# Side-chain substitutions in a minibinder against YbeY

Our target is the endoribonuclease YbeY from Tissierellia.

Target sequence: MLVLIDQRNDSFPLEEKYFNQIEKAISMSLKMAGYGDDYEFSFSIVDEDEIRELNRDYRENDSITDVLSFPLYEREDIPAQGMLGDIVICAKRAKEQSEEFGHSYEREIVYLTVHSVLHLLGYDHEEDDEKSEMRQIEKSIMKELGVFK

Starting binder: MIYSIFPYGNYFVIVERLDKFTRQTFIYDKDGNELESYIYKQVRGLARAQLQKIKEVIEELDKQ

Here is the predicted structure of the unmutated complex.
């Protein structure tokens, strides 16, 4: 598994010691979703202005969000190896959510990473049954990671 | 100093953040010899473009 972690944010920089946790989060999400580990990701942490710009430019939604995921494949077309897509996390939104939920900033980054990988793998939350399945897998992955509070 | 470091095939890559939009990329062999260094600037878009540039540079090194 290969991930380029690119920090473009001016606020809430993620310390390098937590990069291993992001890598583990991606690998565990792949494993528990039934995939191998031979995939590649771009991973960015950005400020509010940049995620709003990406959301507008790529999704025609001129608003701030906590995370954007850009899959390259539909679930049935996912190859055995190679690039799966892009994960973009808004640092400030992740920090605000961590405070709201009573968790560390780094734990929130790990959660958003897991959530995003499942989206890159084609998990859809439009239907109640599919949303419940995704949430069950997310919970199992987070439990297995044993992440910080 | 903000870095990203990862292995790629028989190489390892270090990406140093010089400022918000500017990176310096270094590519090393397994023995720690610097094989390539370049400035990469990206004001807009996804980090996928940066990763793709790194892969292209490594592909050229493999041809040598």
């Amino acid at each position: 598994m290969l991930v380029l972690i690119d920090q473009r944010n001016d606020s809430f920089p993620l310390e390098e010691k937590y990069f291993n946790q992001i890598e583990k989060a991606i690998s565990m999400s792949l494993k528990m979703a039934g995939y191998g580990d031979d995939y590649e990701f771009s991973f960015s942490i950005v400020d509010e202005d940049e995620i709003r710009e990406l959301n507008r430019d790529y999704r025609e939604n001129d608003s701030i969000t906590d995370v954007l995921s850009f899959p390259l494949y539909e679930r049935e077309d996912i190859p055995a190896q190679g690039m799966l897509g892009d994960i973009v996390i808004c640092a400030k939104r992740a920090k605000e959510q961590s405070e709201e939920f009573g968790h560390s900033y780094e734990r929130e980054i790990v959660y958003l990473t897991v959530h995003s990988v499942l989206h890159l793998l084609g998990y859809d939350h439009e239907e109640d049954d599919e949303k419940s399945e995704m949430r069950q897998i997310e919970k199992s992955i987070m439990k297995e990671l044993g992440v910080f509070k | 100093m903000i870095y990203s470091i990862f292995p790629y095939g028989n190489y390892f890559v270090i990406v140093e953040r010089l400022d918000k939009f500017t990176r310096q990329t270094f590519i090393y062999d397994k023995d720690g010899n610097e094989l390539e260094s370049y400035i990469y600037k990206q004001v807009r878009g996804l980090a996928r473009a940066q990763l793709q540039k790194i892969k292209e540079v490594i592909e050229e090194l493999d041809k040598q």

Every structure and binding outcome here is a computational prediction, and none has been measured.

## I2F + R48M

We begin with the binder's first strand, where I2 rests on target Q7, and its helix, where R48 lies against target L72 and M83 and forms a salt bridge with D86.

The mutant ranks worse than the starting design. F2 reaches target P13, and M48 packs against F41, M83, G85 and D86. Methionine cannot keep the salt bridge, a plausible cost, though either substitution could be responsible.

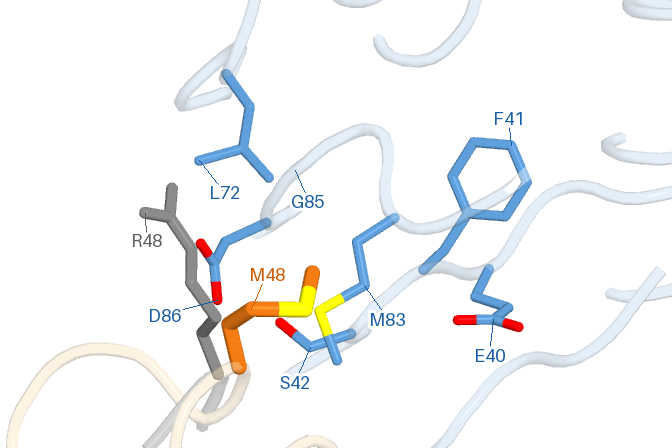
R48M near target F41, M83 and D86, with the old side chain gray, the new one orange and target residues blue. In every panel, a dashed line is a polar contact in that particular model; the description keeps to bonds found in a majority of the models.

## I5L + R48Y

Binder I5 only grazes target E16, while R48 pairs with target D86.

This combination is expected to reduce affinity sharply. No reliable bound structure emerges, so we have no contacts to interpret, although tyrosine also lacks arginine's charge.

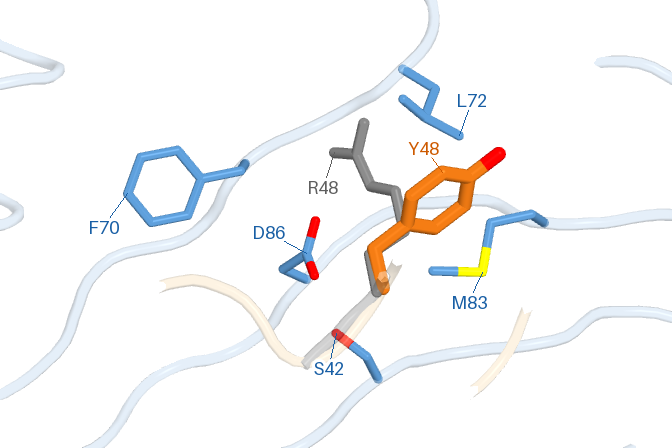
R48Y beside target F70, L72, M83 and D86.

## Q42E + V43K

Now consider a binder loop, where Q42 brushes target R8 and V43 has no consistent partner.

The pair is computed to be strongly unfavorable. E42 still hardly meets R8, and the K43 backbone hydrogen-bonds to it. Elsewhere, binder K20 loses its salt bridge to target D10, but the local contacts don't explain so large a drop.

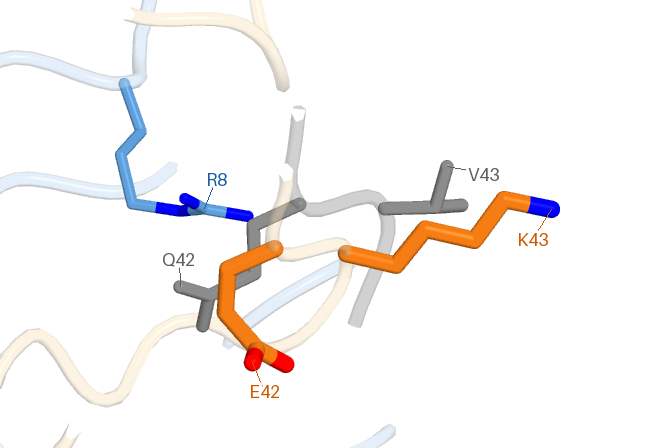
Q42E and V43K near target R8.

## Y3I + V43K

Here the lysine at binder position 43 accompanies a substitution in the first strand, where Y3 skims target F19.

The mutant ranks better and becomes the incumbent, our best design so far. I3 packs on target D6 and Q7, while K43 finds no stable partner. A smaller, β-branched residue may help the binder's strand settle against the target's, though we can't divide the credit.

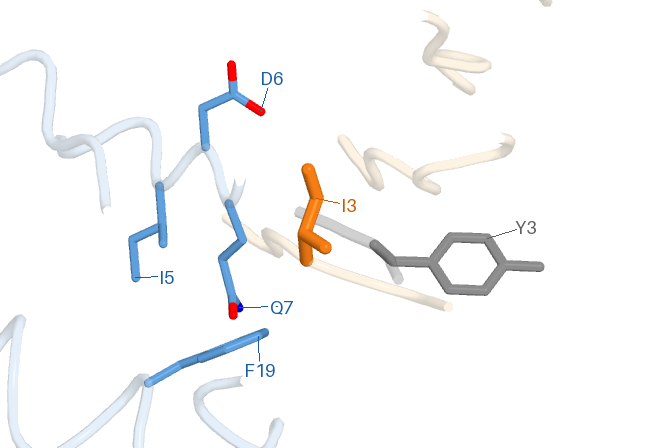
Y3I among target I5, D6, Q7 and F19.

## G45E

In the binder's loop, G45 lies just within reach of target R8 and E50.

Glutamate is expected to enhance affinity, and we carry it forward. Its hydrogen bond to target R8 comes from the backbone, while neighboring binder R44 gains a salt bridge to target D49. The benefit may therefore come from repositioning the loop.

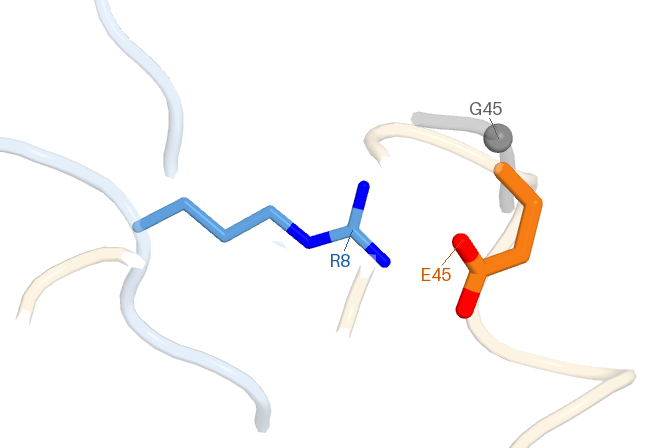
G45E next to target R8.

## I3T

Back on the binder's strand, I3 sits against target D6 and Q7.

Threonine leaves the ranking essentially unchanged, so the incumbent keeps isoleucine. T3 retains the packing on target Q7 and hydrogen-bonds to the backbone of I5 and Q7. These polar contacts may simply offset the lost hydrophobic surface.

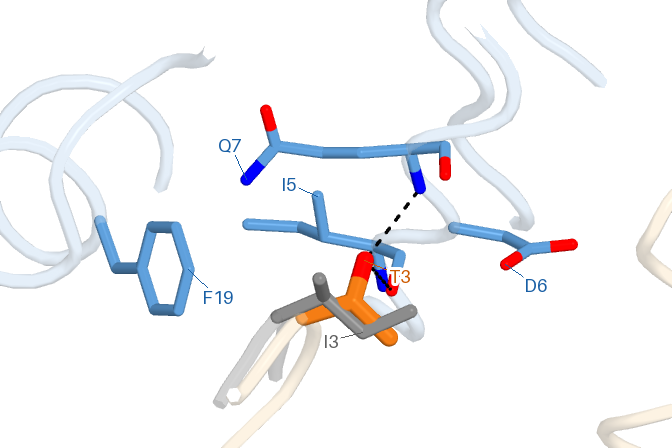
I3T with target I5, D6, Q7 and F19.

## R23Y + I54E

Binder R23, on the third strand, forms a salt bridge with target D6 and a hydrogen bond to the Q7 backbone, close to the like-charged R8. In the binder's helix, I54 lightly touches target L4.

This mutant ranks far worse, and its placement on the target is uncertain. Losing the salt bridge or putting a charge beside a leucine could each be costly.

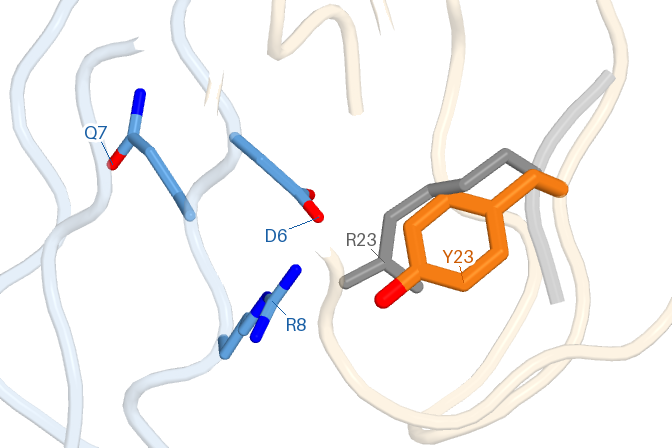
R23Y, overlaid on the earlier design's pose, near target D6, Q7 and R8.

## I5K + E45G

Binder I5 now packs against target E16, and binder E45 holds target R8 through its backbone. The second substitution restores the original glycine.

Together they are computed to be favorable, giving us a new incumbent. K5 keeps the packing on target E16 and adds a salt bridge, while the G45 backbone bonds to target R8 and E50. Charge pairing is an attractive explanation, since glycine ranked below glutamate earlier, but lysine is not tested alone.

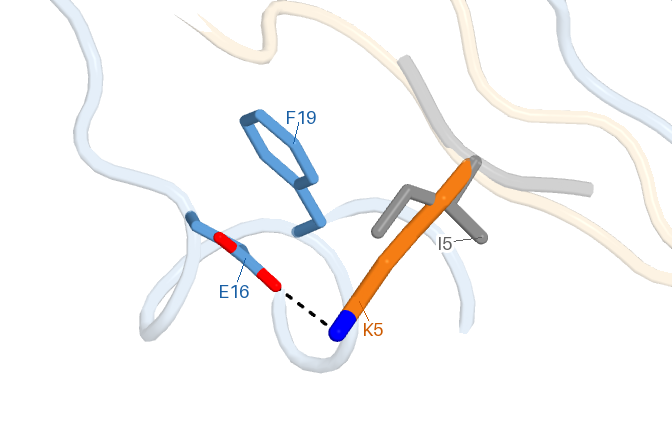
I5K beside target E16 and F19.

## R23H + R44N

Both of these binder arginines face acids: R23 pairs with target D6, and R44, in the loop, with D49 and E53.

Replacing them is expected to reduce affinity greatly. H23 merely rests on target D6, and N44 on L54. The salt bridges from both positions vanish, which probably contributes.

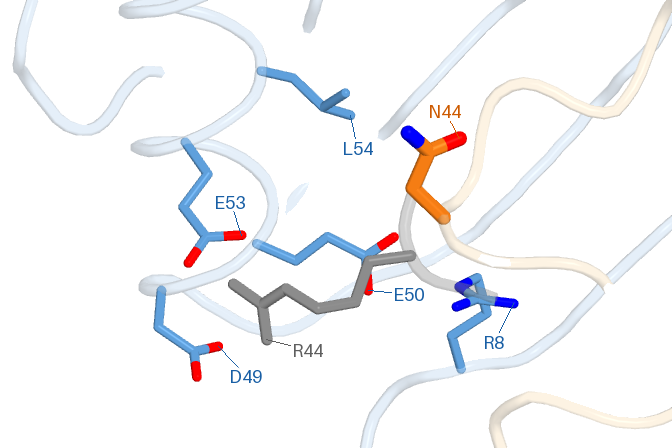
R44N near target D49, E50, E53 and L54.

## Q50Y

From the binder's helix, Q50 packs on target L4 and hydrogen-bonds to D6.

Tyrosine ranks worse. It keeps the L4 contact but loses the hydrogen bond, and binder Q42 also parts from target D6. The site seems to suit a flexible amide that can serve both a hydrophobic neighbor and a polar one.

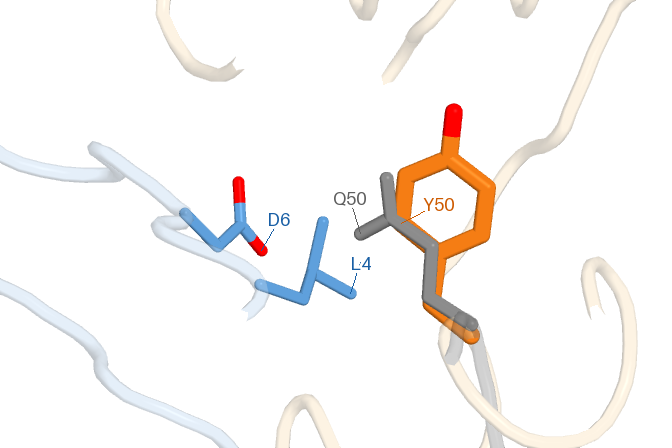
Q50Y alongside target L4 and D6.

## R23K + K43D

Binder R23 engages both target D6 and the Q7 backbone, whereas binder K43 makes only glancing contact with target R8.

The result is computed to be unfavorable. K23 preserves the salt bridge but misses the backbone, suggesting that arginine's branched head offers more than charge. D43 sits at the fringe of target E50, where its negative charge may also hurt.

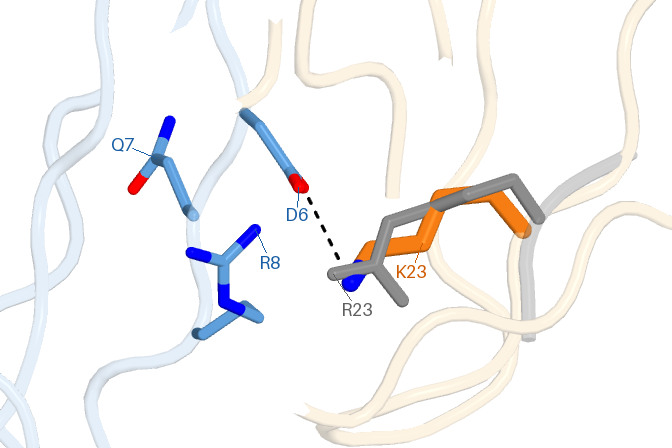
R23K with target D6, Q7 and R8.

## R23Q + K43F

We take the same binder positions, R23 on target D6 and Q7 and K43 near R8, and make both neutral.

Affinity is expected to fall steeply. Q23 keeps only a hydrogen bond to target D6, and F43 has no lasting contact. The larger drop fits a need for positive charge at position 23, although position 43 differs too.

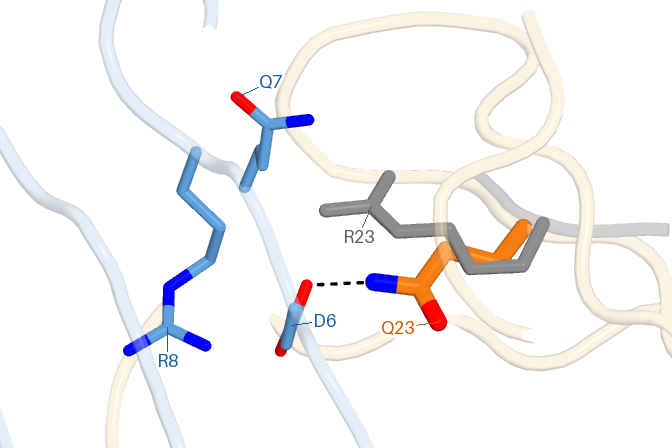
R23Q near target D6, Q7 and R8.

## I3V + K43A

These substitutions shorten binder I3, which lies on target D6 and Q7, and binder K43, at the edge of target R8.

The mutant ranks far below the incumbent. V3 keeps the same partners, and the A43 backbone bonds to target R8. Binder F21 and Q42 lose their packing on R8, so the loops may shift, but the size of the loss is hard to explain.

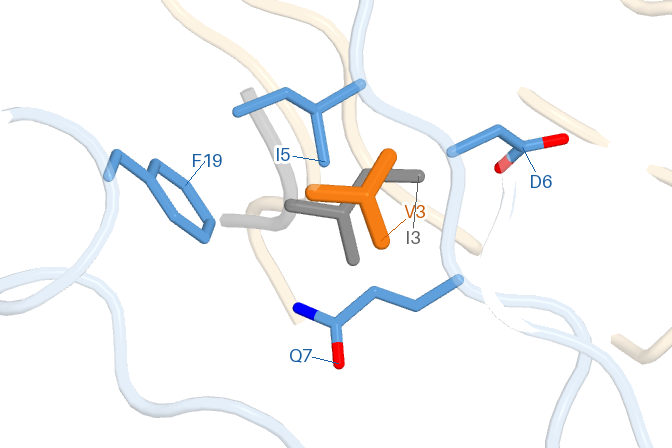
I3V among target I5, D6, Q7 and F19.

## R23L + R44Y

We return to binder R23, paired with target D6, and binder R44, which bridges to D49 and E53 and lies along E50.

This pair is computed to be highly unfavorable. L23 scarcely reaches target D6, and Y44 packs on E50 and E53 without salt bridges. Packing appears to be a poor replacement for charge among these acids.

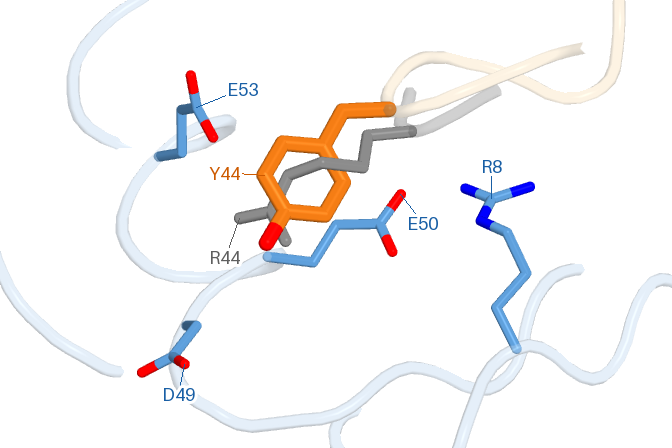
R44Y against target D49, E50 and E53.

## K43L + K55A

Binder K43 barely meets target R8, while K55, on the helix, packs against target E40 and forms a salt bridge with it.

The mutant ranks worse. L43 remains marginal, and A55 makes no persistent contact. The missing link to E40 is the visible cost, though losing K43 could matter as well.

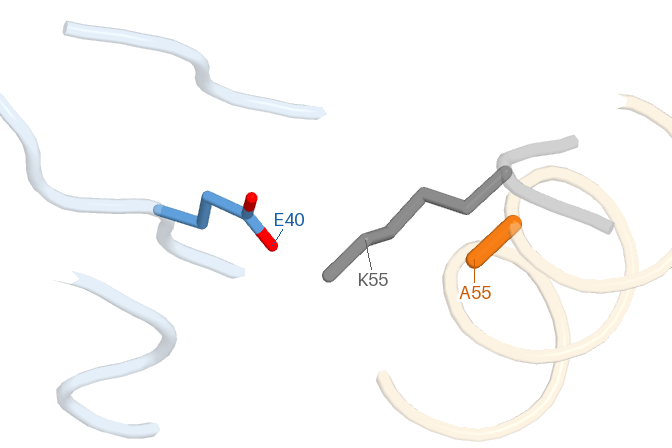
K55A opposite target E40.

## A47S

Just before the binder's helix, A47 sits loosely among target L4, D6, S42 and S44.

Serine is expected to reduce affinity, even though it hydrogen-bonds to target D6, R8 and S44. Perhaps those bonds fail to repay the cost of stripping water from the hydroxyl. The contacts alone don't account for the result.

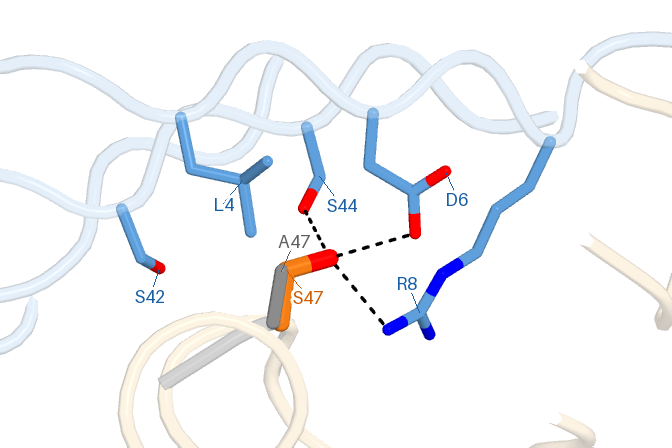
A47S surrounded by target L4, D6, R8, S42 and S44.

## The resulting design

Our best design comes from the I5K + E45G mutant. It differs from the start by Y3I + I5K + V43K, ranks far better, and has a confidently predicted interface.

Final binder: MIISKFPYGNYFVIVERLDKFTRQTFIYDKDGNELESYIYKQKRGLARAQLQKIKEVIEELDKQ

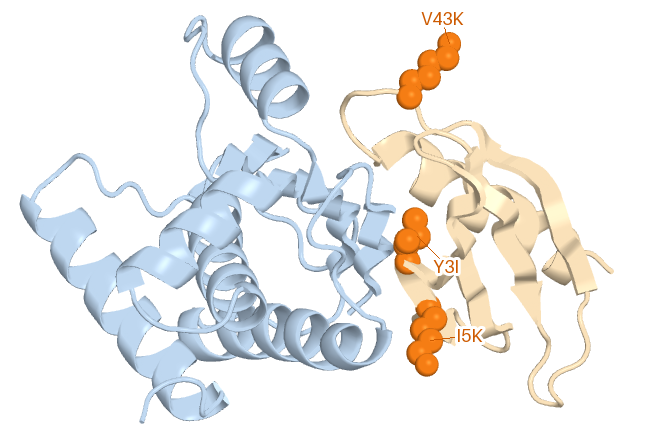
The final complex, with the target pale blue, the binder pale orange and side chains that differ from the start as orange spheres.

## What this target wants

The predictions favor positive side chains facing the target's acids: binder K5 at E16, K20 at D10 and D47, R23 at D6, R44 at D49 and E53, R48 at D86, and K55 at E40. Every mutant replacing R23, R44, R48 or K55 ranks worse, although each carries a second substitution. The same holds for K43, despite its minimal contact.

The models also favor a binder strand running along target I5 to Q7, with isoleucine or threonine at position 3. Hydrophobic packing, never varied at these positions, comes from binder F6, Y8 and L51 around target L2 and L4, and from binder L46 on target F70.

Finally, the predictions prefer glutamine to tyrosine at binder position 50 and alanine to serine at 47. They argue against trading salt bridges for bulk, and against assuming that extra hydrogen bonds make a better design.